The starting design was a 117-residue nanobody (VHH) that found no well-defined position on its target, orotate phosphoribosyltransferase from a Crocinitomicaceae bacterium. All structures here were computed, and each effect on binding came from a computational assessment of the interface, not an experiment.

Target sequence: MLKINSDKVHAKVNLKKVHEFLDDLNNYKYLFPKNKISNWESTTSSCSLKIQQLYTIDLIKISSTPNSIILKSGDKTSFKFDMQIDLENTDSDLTTAQISCQVDLNPALKMMVSKPLNELFNYMANRIEKAILSDELD

Starting nanobody: QVQLVESGGGLVQAGGSLRLSCAASGIIVSRVRMAWYRQDPGKQRALVARIYAHSYTEYDDSVKGRFTISRDNAKNTVHLQMNSLKPEDTAVYYCNAYRASEKRDYWGQGTQVTVSS

The two are predicted to dock like this:
């Protein structure tokens, strides 16, 4: 079992607005490294993409509370995982966010993917404020 | 050519309402950051309200709860609904669009809002 947590990031956006942004999986397109993804498809409750033209990833929103969004891998993903985004109100206009993931992998794969996945989740967490406060859509 | 044309300003009594409109051409309001600024004589323009490309909004503290920025994407227009107006809201109001790909701001001509007691 590989467990990955992103760094805790602090977004200068109130918690309700951060949650509203993350509760719509159409918005997750803006959290991924744009030059490393392709074949994006999404709805409010699901998304799929191809990372570095190799891995197909499905995300399905399972449940949502004001402080948490719980997701899991879909049928198209080559390995099963659970993912969670936790939100904490630090101040009226400051939200702390952290992305967590659990993946069941054999030890060899665990060693190979642990660092890249941690880097991806840190990238995504750090994108939250920038995506919400975006000046222009691509 | 980007063009922003404000309308809807005028004279109103305190406690009243106005709706400012900014019709845009040459830029798509739903894809860029839009804002309303105000200018008092002899001062720099000050932010009143902003709407980001993903529709997150920010307001100056003095107008929170009274003013609302919104977009009408079908008409390529941005609005500022100004409720519970006060004499201190008297100013020239400017529409602003920011095109990040050019690192350039575009401005309208301004519309006068005057609130009498």
């Amino acid at each position: 079992m590989l467990k990955i947590n992103s760094d805790k990031v602090h977004a200068k956006v109130n918690l309700k607005k951060v949650h509203e942004f993350l509760d719509d999986l159409n918005n997750y397109k803006y959290l991924f490294p744009k030059n490393k993804i392709s074949n994006w498809e999404s709805t409010t409750s699901s998304c799929s993409l191809k990372i570095q033209q190799l891995y197909t990833i499905d995300l399905i929103k399972i449940s949502s509370t004001p402080n948490s969004i719980i997701l899991k891998s879909g049928d198209k993903t080559s390995f099963k995982f659970d993912m969670q985004i936790d939100l904490e109100n630090t101040d009226s206009d400051l939200t702390t966010a952290q992305i967590s993931c659990q993946v069941d992998l054999n030890p060899a794969l665990k060693m190979m993917v642990s660092k890249p996945l941690n880097e991806l989740f840190n990238y995504m967490a750090n994108r939250i404020e920038k995506a919400i406060l975006s000046d222009e859509l691509d | 050519q980007v063009q922003l044309v404000e309308s809807g300003g005028g004279l109103v009594q305190a406690g009243g309402s106005l709706r400012l409109s900014c019709a845009a051409s040459g830029i798509i309001v739903s894809r860029v950051r839009m804002a309303w600024y105000r200018q008092d004589p002899g001062k720099q323009r000050a932010l009143v309200a902003r709407i980001y490309a993903h529709s997150y909004t920010e307001y100056d503290d003095s107008v929170k709860g009274r003013f609302t920025i919104s977009r009408d994407n079908a008409k390529n227009t941005v609005h500022l609904q100004m409720n519970s107006l006060k004499p201190e809201d008297t100013a020239v109001y400017y529409c602003n669009a920011y095109r990040a790909s050019e690192k350039r701001d575009y401005w309208g001509q301004g519309t006068q809002v005057t609130v009498s007691s």

Residues are numbered sequentially along each chain, not by an antibody scheme. Each round modified the baseline, the best design so far, and was judged against it.

## Round 1: Position 101

The first substitution was S to K at position 101 in CDR3, where no contacts could yet be assigned. The variant ranked about the same, and S101 stayed. With lysine, the nanobody still lacked a reliable placement.

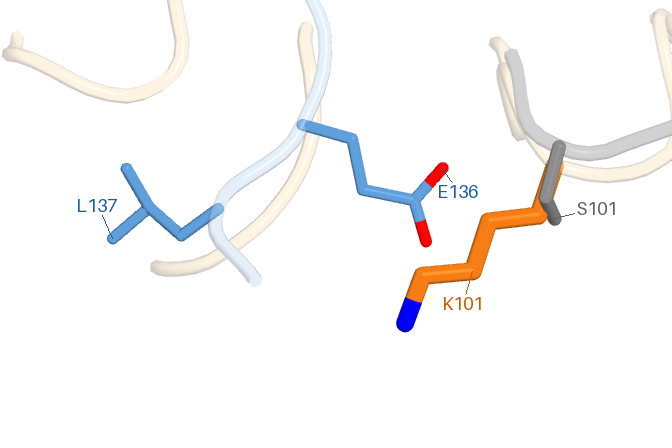
S to K at position 101 near target E136 and L137, with the old side chain in gray, the new one in orange and target residues in blue. Each close-up shows one of several predicted models, with close polar atoms joined by dashes; only those that persist from model to model count as bonds in the text.

## Round 2: Position 53

In CDR2, likewise without defined contacts, the change was A to V at position 53. Predicted binding was stronger, and this became the baseline. The nanobody now adopted a definite pose, with V53 lying against target S134, E136 and L137 and forming a backbone-to-backbone hydrogen bond with S134. A little extra nonpolar surface probably helped seat it on this target loop.

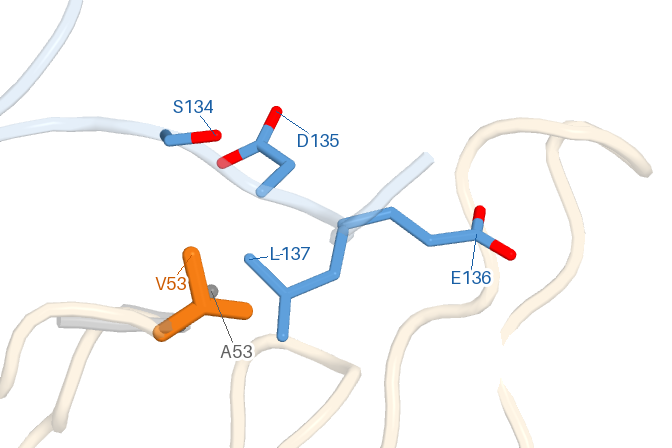
A to V at position 53, with target residues S134 through L137.

## Round 3: Position 54

Binder H54 rested against target F21, Y30 and A131. Substituting H to L at position 54 was predicted to improve binding and was carried forward. Leucine kept the same partners, while binder A100 gained contact with target E136. This largely nonpolar patch on the target's helices presumably suited leucine better than polar histidine.

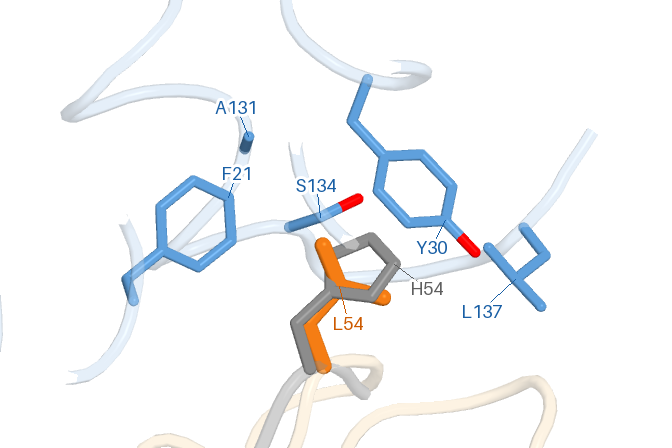
H to L at position 54, beside target F21, Y30 and A131.

## Round 4: Position 56

Next came Y to E at position 56, replacing a CDR2 ring that touched target V13, K17, I132 and L133. The variant ranked far worse and was discarded. It had no dependable pose. Although glutamate might have paired with target K17, it probably could not replace the ring's broad contact with nonpolar side chains.

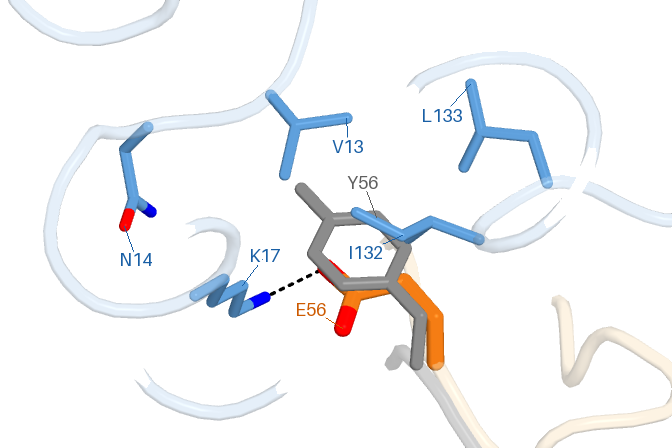
Y to E at position 56, among target V13, K17, I132 and L133.

## Round 5: Position 54

The substitution L to W at position 54 enlarged the residue facing target F21, Y30 and A131. Predicted binding was weaker, so leucine remained. Tryptophan touched target F21 and I132 but not Y30 or A131, and binder V53 lost its packing against target S134. The bulky ring apparently fitted the patch less well and disturbed its neighbor.

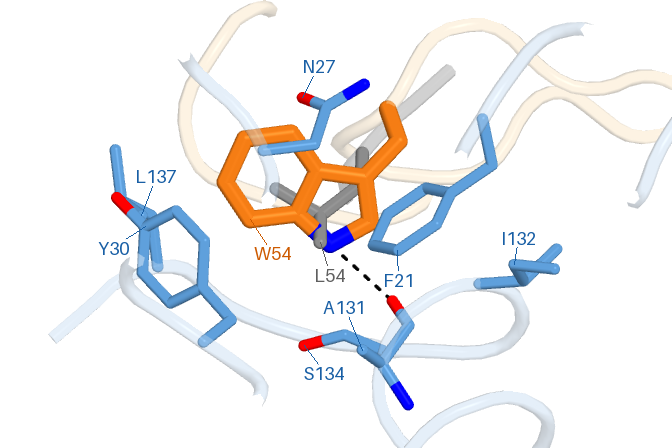
L to W at position 54, with target F21, Y30, A131, I132 and S134.

## Round 6: Position 53

In the baseline, binder V53 lay along target S134 through L137 and hydrogen-bonded to the S134 backbone. Changing V to N at position 53 was expected to reduce affinity sharply, and valine was kept. The model no longer placed the nanobody reliably. Asparagine is close to valine in size, so its polarity was the likelier problem.

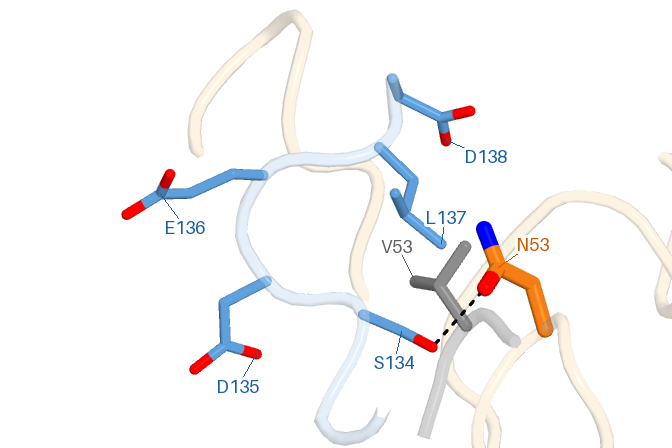
V to N at position 53, alongside target S134 through D138.

## Round 7: Positions 33 and 56

This round combined R to K at position 33 with Y to F at position 56. R33, in CDR1, met target D135 through packing, a salt bridge and a backbone hydrogen bond, while binder Y56 touched target V13, K17, I132 and L133. The pair ranked far worse, and neither was retained.

No clear pose survived, although both substitutions were conservative. Lysine lacks arginine's forked guanidinium group, and phenylalanine lacks tyrosine's hydroxyl. Either loss, or both, could have been responsible.

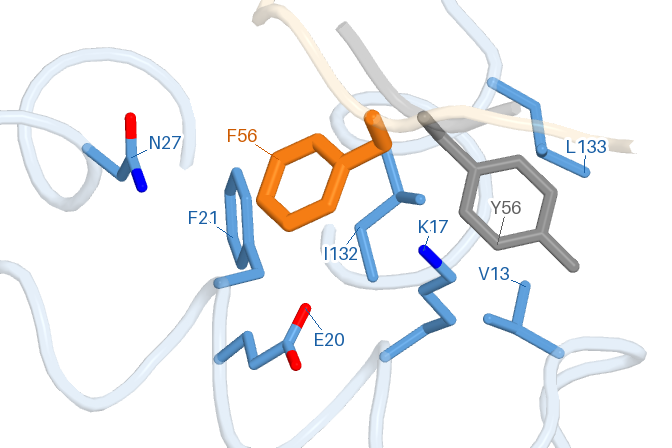
Y to F at position 56, with target V13, K17, I132 and L133.

## Round 8: Position 53

With V to P at position 53, proline replaced the valine that packed along target S134 through L137 and bonded to the S134 backbone. This design ranked better and became the baseline.

Proline, which has no backbone NH, kept the packing without the hydrogen bond. Binder L54 gained contact with target L137, while binder A100 lost its packing against target E136. The compact ring may have compensated for the losses by holding CDR2 in a suitable shape.

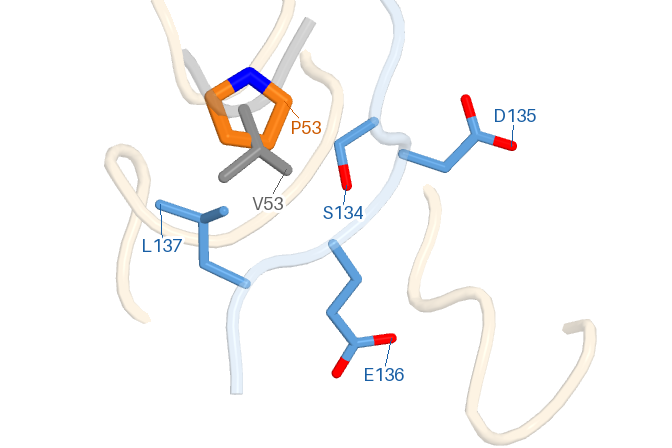
V to P at position 53, next to target S134 through L137.

## Round 9: Position 99

R99, in CDR3, only grazed target E136. Substituting R to K at position 99 left predicted binding essentially unchanged, and the baseline stood. Lysine made similarly marginal contact, suggesting that either long, positive side chain served here.

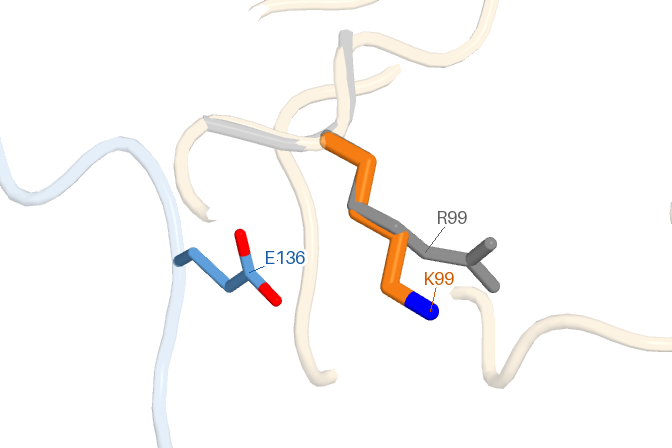
R to K at position 99, with target E136.

## Round 10: Position 53

The substitution P to L at position 53 removed the ring lying against target S134 through L137. It was predicted to impair binding severely and was dropped. The variant had no settled placement. Nonpolar character alone seemed insufficient: leucine was probably too long for a site that accepted valine and proline.

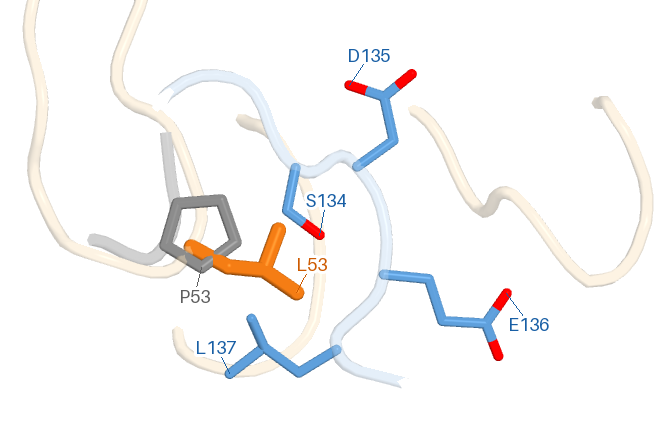
P to L at position 53, beside target S134 through L137.

## Round 11: Positions 52 and 55

Two CDR2 substitutions came together, Y to R at position 52 and S to G at position 55. Binder Y52 leaned on target L133, whereas binder S55 had no consistent partner. Together the substitutions were expected to enhance affinity, and both entered the baseline.

R52 still touched target L133, and added a hydrogen bond to its backbone and a salt bridge to target D135. Binder G55 made no lasting contact. The new polar interactions offered a plausible explanation, but glycine might also have eased the loop's turn, and neither change was tested alone.

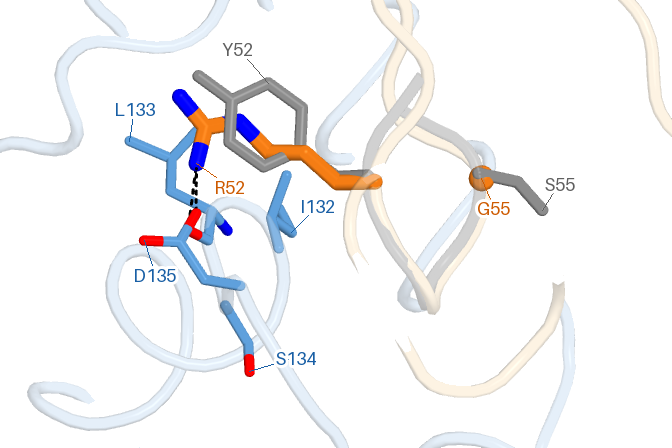
Y to R at position 52 and S to G at position 55, with target I132 through D135.

## Round 12: Position 99

On the updated baseline, R to K at position 99 was repeated, with arginine still at the fringe of target E136. The ranking hardly moved, so R99 stayed. Lysine again just brushed that glutamate, consistent with an exchange that preserved charge.

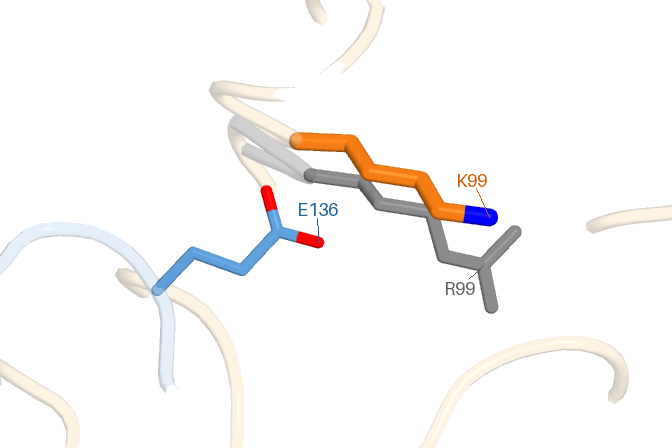
R to K at position 99, near target E136.

## Round 13: Position 99

The change R to A at position 99 shortened the side chain that skimmed target E136. Predicted binding was weaker, and arginine was retained. Alanine also made only faint contact there, so the contacts did not explain the result. Positive charge may have helped at a distance, or a long side chain may have supported CDR3.

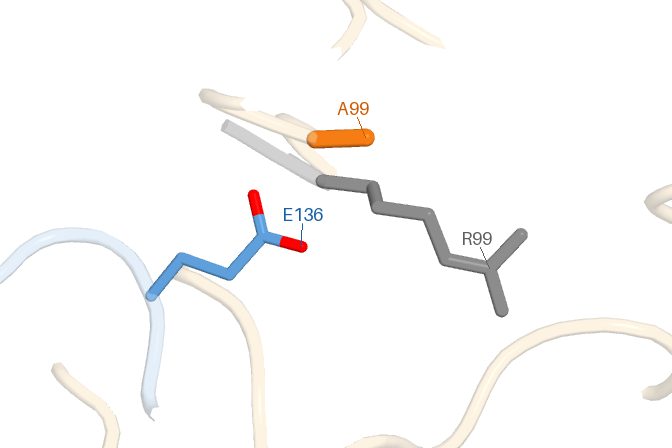
R to A at position 99, with target E136.

## Round 14: Position 54

Binder L54 now touched target F21, Y30, A131 and L137. After the substitution L to E at position 54, the design ranked far worse and was set aside. No trustworthy pose emerged, probably because burying a charge against this nonpolar patch was costly.

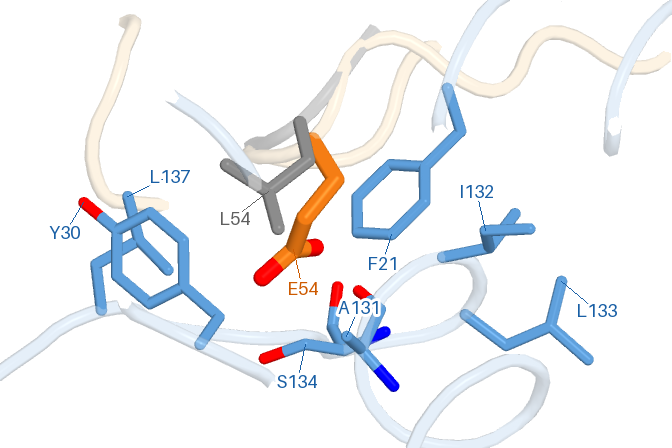
L to E at position 54, overlaid on the baseline's pose with target F21, Y30, A131 and L137.

## Round 15: Position 33

The substitution R to Y at position 33 replaced the arginine that packed against target D135 and shared a salt bridge and backbone hydrogen bond with it. Predicted binding was much weaker, so R33 remained. The nanobody lost its defined position. Tyrosine could in principle make the same backbone bond, which suggested that arginine's charge or shape mattered.

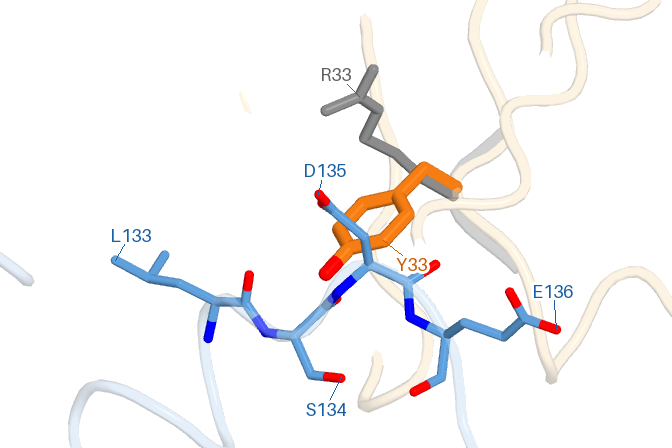
R to Y at position 33, overlaid on the baseline's pose with target L133 through E136.

## The resulting design

The best design was the baseline established in round 11: QVQLVESGGGLVQAGGSLRLSCAASGIIVSRVRMAWYRQDPGKQRALVARIRPLGYTEYDDSVKGRFTISRDNAKNTVHLQMNSLKPEDTAVYYCNAYRASEKRDYWGQGTQVTVSS

It carried Y to R at position 52, A to P at position 53, H to L at position 54 and S to G at position 55, all in CDR2. It ranked far better than the start and had a confidently predicted interface.

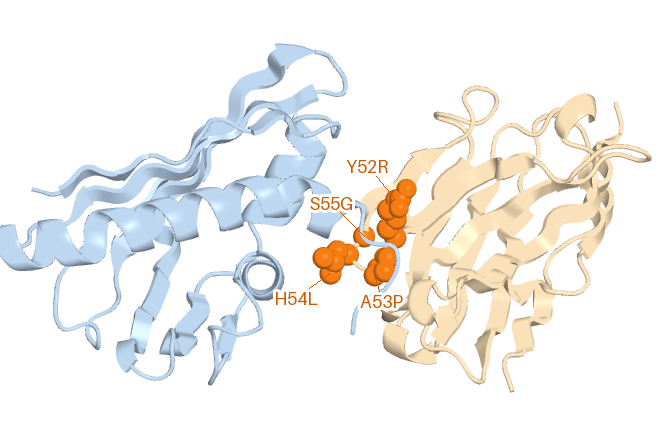
The whole final complex, with the target in pale blue, the binder in pale orange and side chains that differ from the start as orange spheres.

The predictions favored a binder that gripped the target loop from S134 to L137. Binder R31 and R33 made backbone hydrogen bonds with target L137 and D135, respectively. Target E136 touched binder V32 and hydrogen-bonded with binder A100 and S101. Target D135 lay against binder Y98 and formed salt bridges with binder R33 and R52, the latter introduced together with G55.

The preferred binder side chains were arginine at 33, a compact nonpolar residue at 53 (proline ahead of valine), leucine at 54 against target F21 and Y30, tyrosine at 56, and arginine or lysine at 99. The predictions argued against asparagine or leucine at 53, tryptophan at 54, glutamate at 54 or 56, tyrosine at 33, alanine at 99, and the pairing of lysine at 33 with phenylalanine at 56.